# Mutating an antibody Fv against an endonuclease VII domain-containing protein

The target was an endonuclease VII domain-containing protein from Pseudonocardiaceae: MSRERYHRTLADQRDRRYRSRYGISSEQVDLLRYEQGYCCAICGRAESDLTQGLVVDHCHITDTVRALLCTTCNAGIGQFQDSPDLLRAAVAYLARADELIATYESERDYE

The starting Fv, numbered sequentially along each chain, was: VH: EVQLQQSGPELVKPGASVKISCKASGYIDTYSQINWVKQSHGKNLEWIGLIWLVNGNARYNQKFKGKATLTVDKSSRTAYMELLSLTSEDSAVYYCARFGSVPTDGNVWGAGTTVTVSS VL: DIQMTQTTSSLSASLGDRVTISCRASQDIGNGVHWYQQKPDGTVNLLIFYKDYLQSGVPSRFSGSGSGTDYSLTISNLEQEDIATYFCQQFSSSSYTFGGGTKLEIK

Structure prediction before any mutation:
């Protein structure tokens, strides 16, 4: 029979209350700290070395918590609009800049 | 299925160092970290530290700074722990572990590596 | 560091018994506790996570409870395969610590 009936059990109601009250599951945050070793999921910096600790990275489109990040990594991916494509373009830009410098130095040597 | 394969037992002399390994097999995210735990006298468990497989960043329990050094080989997905200036107090079983949560297959521990420091 | 104390280091019980293993934290750790089983061969398995959730594949006769500083692992209807040492672990702080273990033996 229907999965809809099971979504109204007492256990389901408790879980929805936590999600509603906090906008995220406090259980998920606690477990992410454990899994991430109290470090930023991107750069690996320890929470104890961070002035503002770890912040929750939450995707508002999918309504899911992705990970815990330091404020720098969180702000950085946000400035690239949380876009993997823009981040890949930035990587390519930095690699091309290094390549252009190497090319310029090589051509100078031949002159 | 994720498994952690640890190197075999080590018999070493006081004052020497030893390097033990922990190789991840099966699916493991490169953004995972490997934790190391010391078990003394078959009972007392102590967290030593962790290391991120993707970049080799390590975090240590203050008690083990200067005693343990954690490194990784990214290409072989192998974590290493080196123990320095060994004494009889370093004789223990050393575990590596991935500390997991509900969305994954949970905690995964290696079988342990016995280190015996004897003159 | 948060200290975890398992006052009972060894415990004997009979098959079918209800066994309770206690763990006390030096400060409030909320739900930040796991329970592990270490078999005689050294194999370590997570049994209970986040205080009272049963890990996948673990028999339902295992349960966790507690709050604040006092936590318990309960084994209802003890079986031969439950011969092991049981450890609590706090992860409420960045410096993970374990209890001293409780070795469970069958009379």
């Amino acid at each position: 029979m229907s999965r809809e009936r099971y979504h109204r059990t007492l256990a389901d109601q408790r879980d929805r209350r936590y999600r509603s009250r906090y906008g995220i599951s406090s259980e998920q945050v606690d477990l992410l700290r454990y899994e991430q070793g109290y470090c930023c999921a991107i750069c690996g910096r320890a929470e104890s070395d961070l002035t503002q600790g770890l912040v929750v990275d939450h995707c508002h489109i999918t309504d899911t918590v992705r990970a815990l990040l330091c404020t720098t990594c969180n702000a950085g991916i946000g400035q690239f609009q949380d876009s993997p494509d823009l981040l890949r373009a930035a990587v390519a830009y930095l690699a091309r800049a290094d390549e252009l410098i190497a090319t310029y130095e090589s051509e100078r040597d031949y002159e | 299925e994720v498994q952690l394969q640890q190197s075999g037992p080590e018999l070493v002399k006081p004052g020497a160092s030893v390097k033990i390994s922990c190789k991840a097999s099966g699916y493991i995210d490169t953004y995972s970290q490997i934790n190391w735990v010391k078990q003394s006298h078959g009972k007392n468990l102590e967290w030593i530290g962790l290391i991120w497989l993707v970049n080799g960043n390590a975090r240590y329990n203050q008690k083990f700074k200067g005693k343990a050094t954690l490194t990784v080989d990214k290409s072989s997905r192998t974590a290493y722990m080196e123990l320095l200036s060994l004494t009889s107090e370093d004789s223990a079983v050393y575990y590596c572990a991935r500390f997991g949560s509900v969305p994954t297959d949970g905690n995964v521990w290696g079988a342990g590596t016995t280190v015996t420091v004897s003159s | 560091d948060i200290q975890m104390t398992q006052t009972t280091s060894s415990l004997s019980a009979s098959l079918g018994d209800r066994v309770t293993i206690s763990c006390r934290a030096s400060q409030d750790i909320g739900n930040g506790v796991h329970w592990y089983q270490q078999k005689p061969d050294g194999t370590v398995n997570l049994l209970i996570f986040y205080k009272d959730y049963l890990q996948s594949g673990v028999p339902s006769r295992f349960s966790g409870s507690g709050s604040g500083t006092d936590y318990s692992l309960t084994i209802s209807n003890l079986e031969q395969e439950d011969i092991a040492t049981y450890f609590c672990q706090q992860f409420s702080s960045s410096s993970y610590t374990f209890g001293g273990g409780t070795k469970l033996e069958i009379k």

All structures and effects on binding were predicted by computer, not measured.

## Heavy-chain F99Y and light-chain Y50F/Y53R/F91D

Heavy-chain F99 and light-chain F91 lay against target Y34, while light-chain Y50 and Y53 hydrogen-bonded to target D30 and E27, respectively. With these four mutations, predicted binding weakened sharply. No reliable arrangement of the complex emerged, so contacts could not explain the loss, and the starting design remained the parent.

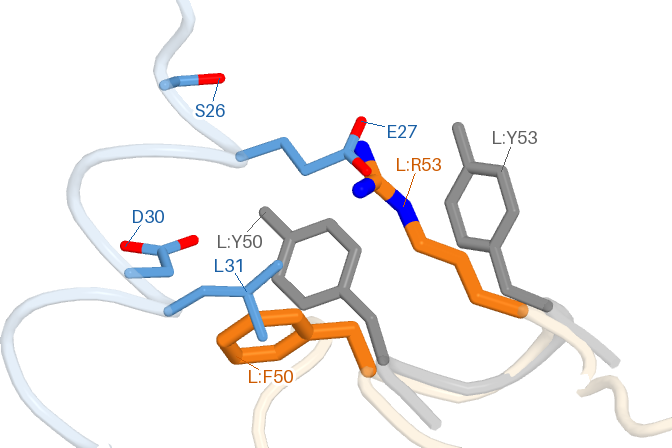
Light-chain Y50F/Y53R near target E27, D30 and L31, with old side chains gray, new ones orange and target residues blue. Only one of the repeated predictions is pictured each time, with dashes for its possible hydrogen bonds; the text follows the consensus of the predictions, so the two can differ.

## Heavy-chain Q33N and light-chain S92Y

Heavy-chain Q33 hydrogen-bonded to the target's E35 backbone and touched its Q36; the backbone of light-chain S92 bonded to target Y38. This pair could be thought of as a predicted upgrade to binding, and the candidate became the parent.

Both hydrogen bonds survived, although the shorter N33 no longer reached target Q36 and heavy-chain W52 lost target C40. A backbone bond can persist when its side chain changes, but nothing in these contacts explained the gain.

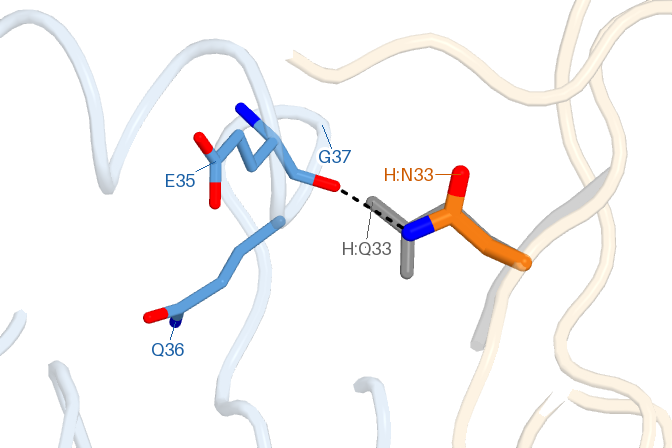
Heavy-chain Q33N beside target E35, Q36 and G37.

## Heavy-chain N33Q/W52Y/R59N and light-chain Q89W

Heavy-chain N33 and R59 bonded to the target backbone at E35 and G37, and heavy-chain W52 covered target Q36, C39, A41 and G44. Light-chain Q89 grazed target Y34. The prediction read as a large loss for binding.

The Fv docked differently, with heavy-chain Y52 and N59 both bonding to target Y34. These new bonds apparently did not compensate for abandoning the original hold on the target loop.

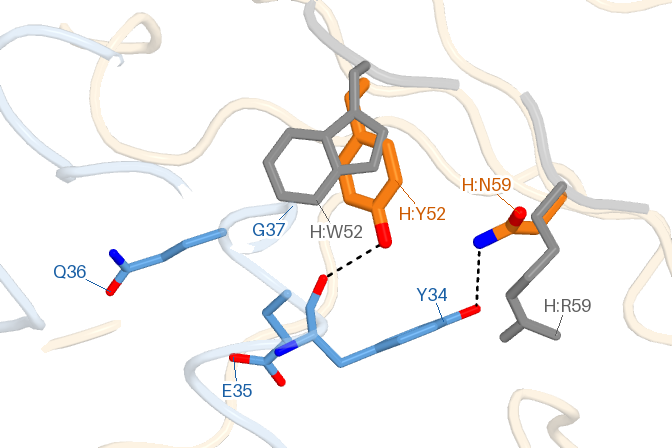
Heavy-chain W52Y/R59N with target Y34 through G37.

## Heavy-chain G100F and light-chain F49W

Heavy-chain G100 brushed target Y34 and E35, and the light-chain framework residue F49 rested on target L31. The modelled complex bearing these mutations was likely looser than the parent's.

Neither larger side chain found new partners, and light-chain Y96 lost its bond to the target's Y34 backbone. The added bulk may have disturbed the fit nearby.

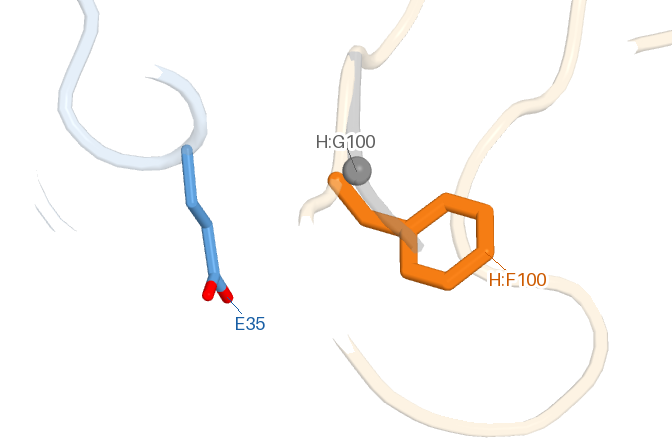
Heavy-chain G100F near target E35.

## Heavy-chain N57D/S101I and light-chain Y50H/Y92S

Heavy-chain N57 and S101 hydrogen-bonded to the target's C43 backbone and E35, and light-chain Y50 and Y92 to target D30 and Y38. These mutations were expected to weaken the complex greatly. The Fv could not be placed with confidence, leaving the cause open, although aspartate cannot donate a side-chain hydrogen bond as asparagine can.

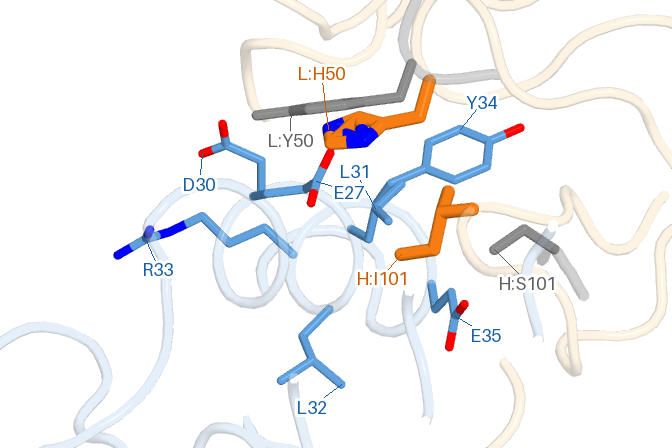
Light-chain Y50H and heavy-chain S101I along target E27, D30, L31 and E35.

## Heavy-chain W52S/N107W and light-chain Y53W/S94Y

The Fv was changed at heavy-chain W52, which spanned the target loop, heavy-chain N107, which skimmed target Y34, and light-chain Y53 and S94, which met target E27 and Y38. What followed was a severe impairment of predicted binding. No dependable structure resulted; removing a broad ring while crowding in others was a possible cause.

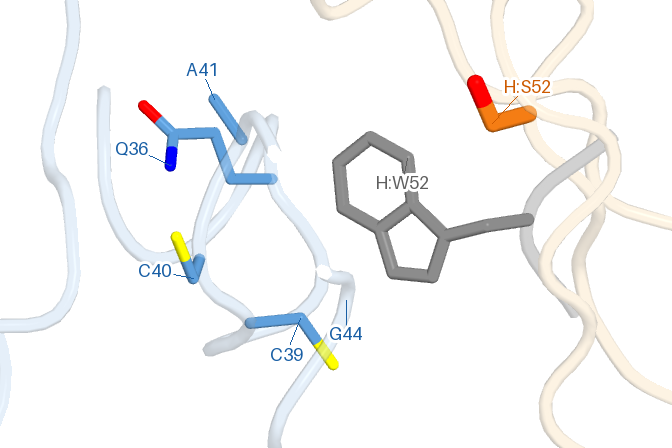
Heavy-chain W52S against target Q36, C39, C40, A41 and G44.

## Heavy-chain N33D and light-chain D52N

Heavy-chain N33 bonded to the target's E35 backbone, whereas light-chain D52 had no lasting target contact. With this pair, predicted binding fell steeply, and the docking became uncertain. Placing a negative charge beside a backbone carbonyl and a glutamate was a plausible fault, though N33D was not tested alone.

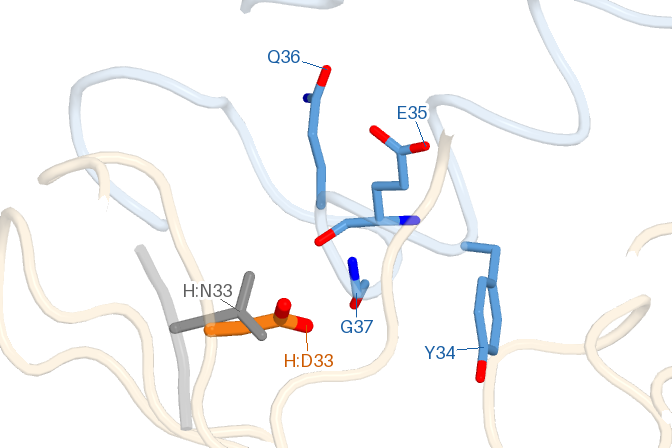
Heavy-chain N33D near target Y34 through G37.

## Heavy-chain S101Y and light-chain Y50F

Heavy-chain S101 hydrogen-bonded to target E35, and light-chain Y50 to target D30. This candidate amounted to a predicted downgrade to binding.

Light-chain F50 still lay across target E27, D30 and L31, and heavy-chain Y101 reached target L31, but both hydrogen bonds were gone. Packing alone probably did not repay the loss of hydroxyl bonds to these acidic residues.

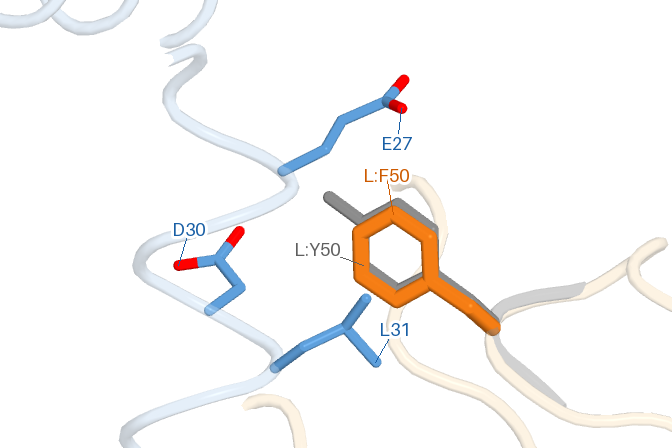
Light-chain Y50F over target E27, D30 and L31.

## Light-chain F49L/D52E/L54R/F91M

Light-chain F49 touched target L31, and light-chain F91 touched target D30 and Y34; the other two positions made no consistent contact. On the computed evidence, the set was a major loss for binding. Without a credible complex, one could only suspect that flexible aliphatic side chains supported the target helix less well than rings.

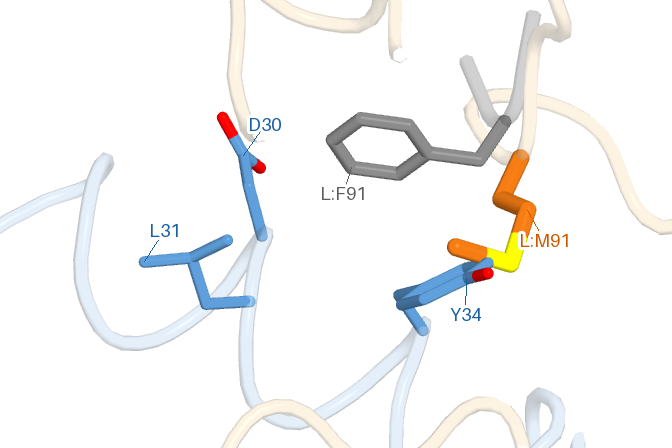
Light-chain F91M beside target D30, L31 and Y34.

## Heavy-chain S101D/V102T/T104A and light-chain Y50M

Heavy-chain S101 and light-chain Y50 bonded to target E35 and D30, while heavy-chain V102 and T104 had no regular target partners. The mutated complex was predicted to be far looser than the parent's. Its geometry was unresolved, but heavy-chain D101 might have repelled target E35, and methionine offered target D30 no hydroxyl.

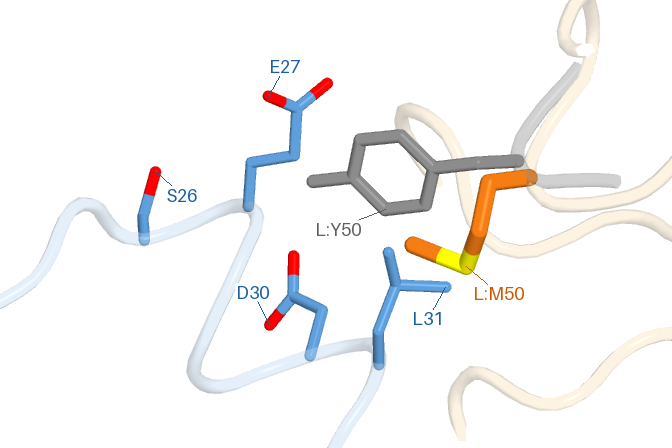
Light-chain Y50M near target S26, E27, D30 and L31.

## Heavy-chain Y31S/F99W/S101V and light-chain G32K

Heavy-chain F99 leaned on target Y34 and heavy-chain S101 bonded to target E35; neither heavy-chain Y31 nor light-chain G32 engaged the target steadily. These mutations were expected to strengthen the complex, and all were carried forward.

Light-chain K32 formed a salt bridge with target D30. On the heavy chain, W99 stayed on target Y34, S31 just reached target A41, and V101 fitted against target L31 and E35, bonding to the latter through its own backbone. Charge pairing and nonpolar packing probably helped, but their shares could not be separated.

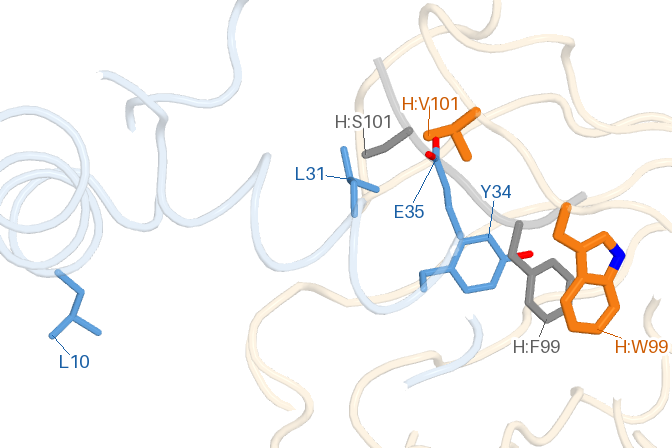
Heavy-chain F99W/S101V with target L31, Y34 and E35.

## Light-chain K32E/Y50W/S93I/S94D

The light chain was changed at K32 and Y50, both partners of target D30, and at S93 and S94, which bordered target Y38. The predicted result was greatly impaired binding, with no trustworthy binding mode. Reversing the charge opposite target D30 could have turned attraction into repulsion, although the other mutations may also have contributed.

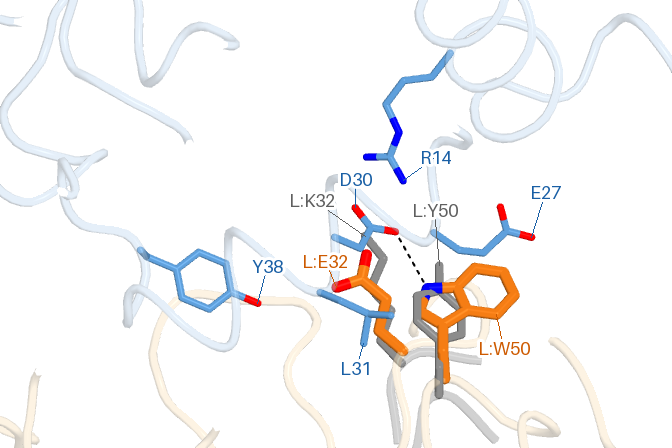
Light-chain K32E/Y50W near target E27, D30, L31 and Y38.

## Heavy-chain W99F/V101A and light-chain Y53K/Y96F

Heavy-chain W99 and V101 together covered target L31, Y34 and E35. Light-chain Y53 bonded to target E27, and light-chain Y96 to the target's Y34 backbone. With these mutations, predicted binding held about steady, and the parent was kept.

Heavy-chain A101 lost steady contact and light-chain F96 lacked the hydrogen bond, but light-chain K53 formed a salt bridge with target E27, and both new phenylalanines lay against target Y34. Gains and losses may have cancelled.

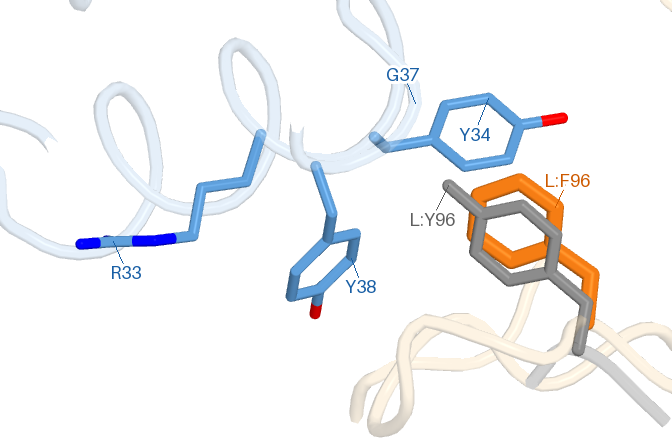
Light-chain Y96F among target R33, Y34, G37 and Y38.

## Heavy-chain N55D/T104Y

Heavy-chain N55 bonded to the target's C43 backbone, while heavy-chain T104 had no stable contact. The pair was best regarded as a downgrade to predicted binding.

Heavy-chain D55 only grazed target I42 and C43, and heavy-chain Y104 gained no partner. Exchanging a hydrogen-bond donor for a carboxylate likely suited this stretch of backbone poorly.

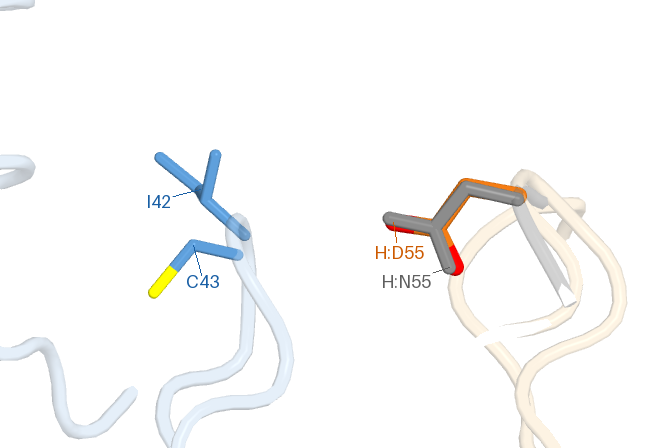
Heavy-chain N55D beside target I42 and C43.

## Heavy-chain L50Q and light-chain S94I

Heavy-chain L50 sat against target G37, and light-chain S94 against target Y38. Judged by the prediction, this was a large loss for binding. No convincing complex was available to show why; a polar amide at a nonpolar contact and branched bulk beside target Y38 were both suspects.

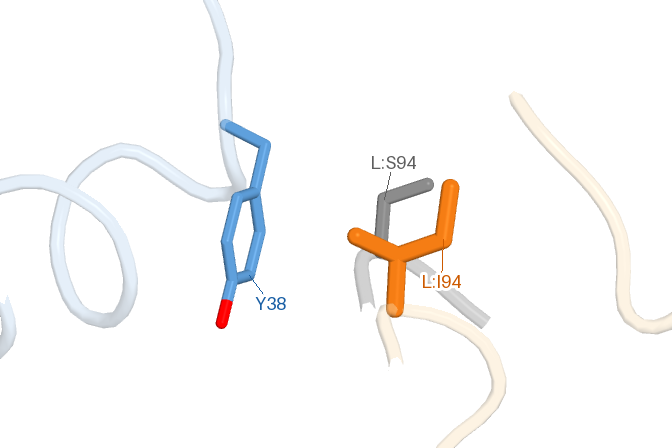
Light-chain S94I next to target Y38.

## Heavy-chain W52F/N55V/N57R/V102L

On the heavy chain, W52 covered the target loop, N55 and N57 bonded to the target's C43 backbone, and V102 brushed target E35. The modelled complex bearing these mutations was likely tighter, and this candidate became the parent.

Among the new residues, L102 spread over target L31, L32 and E35, R57 kept the backbone bond while reaching target R45, V55 rested on target C43, and F52 retained target C39 and G44. Heavy-chain T30 and S31 also gained bonds to the target's A41 backbone. Broader coverage of helix and loop probably outweighed the contacts surrendered.

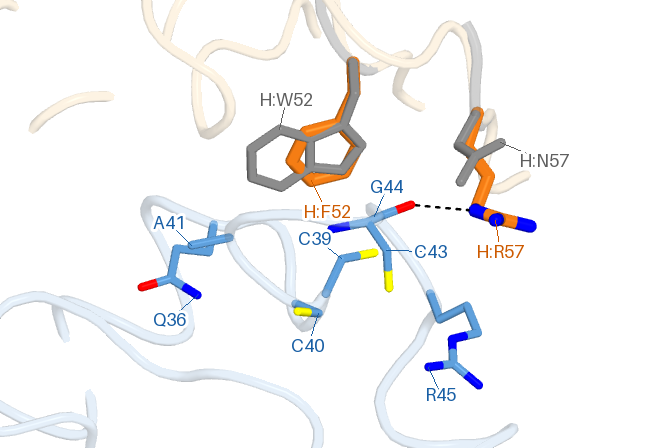
Heavy-chain W52F/N57R against target C39, C43, G44 and R45.

## Heavy-chain R59Y and light-chain S94A

Heavy-chain R59 bonded to the target's G37 backbone, and light-chain S94 touched target Y38. This pair was expected to weaken the complex.

Heavy-chain Y59 bonded instead to the target backbone at G44 and A46, and light-chain A94 still met target Y38. However, light-chain Y92 lost its bond to that tyrosine, heavy-chain V55 left target C43, and light-chain K32 approached the similarly charged target R33. These indirect costs may have exceeded the local gain.

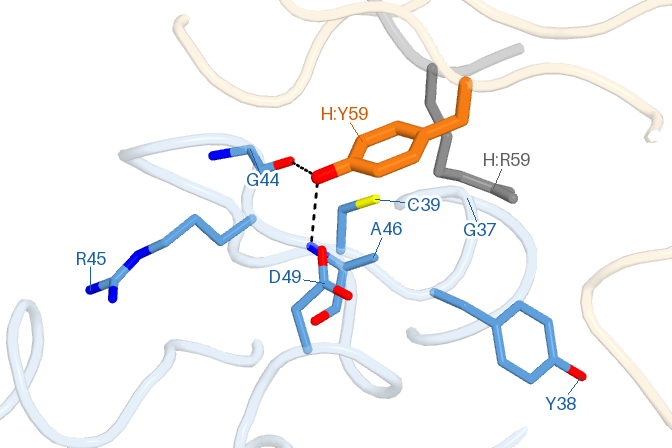
Heavy-chain R59Y with target G37, C39, G44, R45 and A46.

## Heavy-chain F52I/G100V/L102F and light-chain Y96F

The heavy chain was changed at F52, which met target C39 and G44, at G100, which skimmed target E35, and at L102, which covered target L31, L32 and E35. Light-chain Y96 had lain against target Y34 and Y38. Impaired binding followed in the prediction.

Heavy-chain F102 packed only against target L31, though its backbone bond survived, and the bonds to target A41 disappeared. A poorer fit on both helix and loop seemed likely.

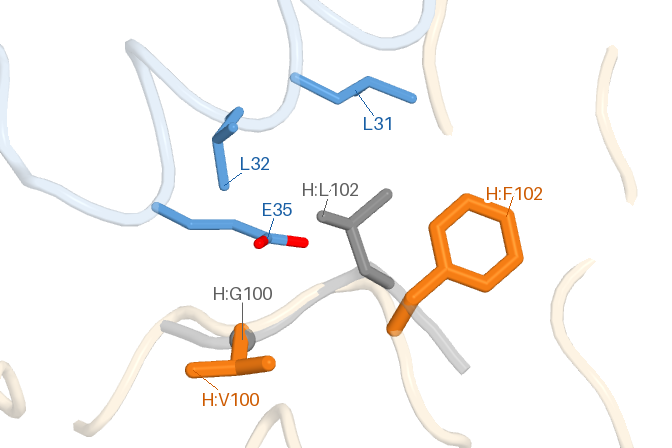
Heavy-chain G100V/L102F near target L31, L32 and E35.

## What the predictions favored

The best design carried heavy-chain Y31S/Q33N/W52F/N55V/N57R/F99W/S101V/V102L and light-chain G32K/S92Y, and was predicted to bind far better than the start: VH: EVQLQQSGPELVKPGASVKISCKASGYIDTSSNINWVKQSHGKNLEWIGLIFLVVGRARYNQKFKGKATLTVDKSSRTAYMELLSLTSEDSAVYYCARWGVLPTDGNVWGAGTTVTVSS VL: DIQMTQTTSSLSASLGDRVTISCRASQDIGNKVHWYQQKPDGTVNLLIFYKDYLQSGVPSRFSGSGSGTDYSLTISNLEQEDIATYFCQQFYSSSYTFGGGTKLEIK

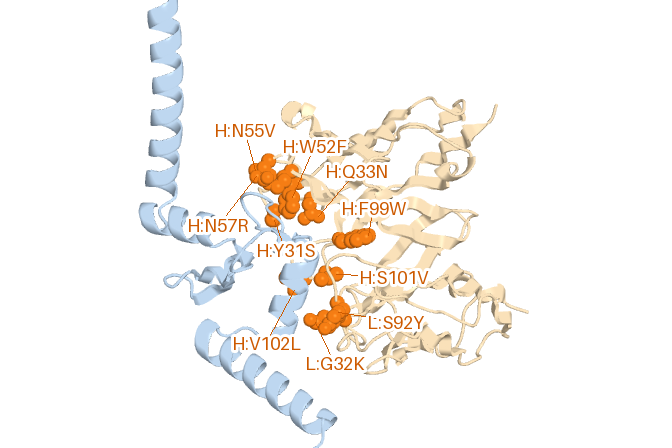
The final complex, with the target pale blue, the Fv pale orange and side chains differing from the start as orange spheres.

Because mutations always came in groups, preferences at single positions remained inferences. Along the target helix, the predictions favored hydrogen-bond donors or positive charges at light-chain 32, 50 and 53, facing target D30 and E27. They favored aliphatic residues at heavy-chain 101 and 102 over target L31 and L32, and aromatic rings at heavy-chain 99 and light-chain 91 and 96 around target Y34.

From the helix end through the loop, the target was recognized largely by its backbone. That surface suited polar partners at heavy-chain T30, S31, N33, R57 and R59, interspersed with nonpolar heavy-chain L50, F52 and V55.

Predicted binding fell in every candidate that introduced an acidic residue, enlarged heavy-chain G100, or replaced heavy-chain R59 or light-chain Y50, F91 or S94, making these the changes to avoid.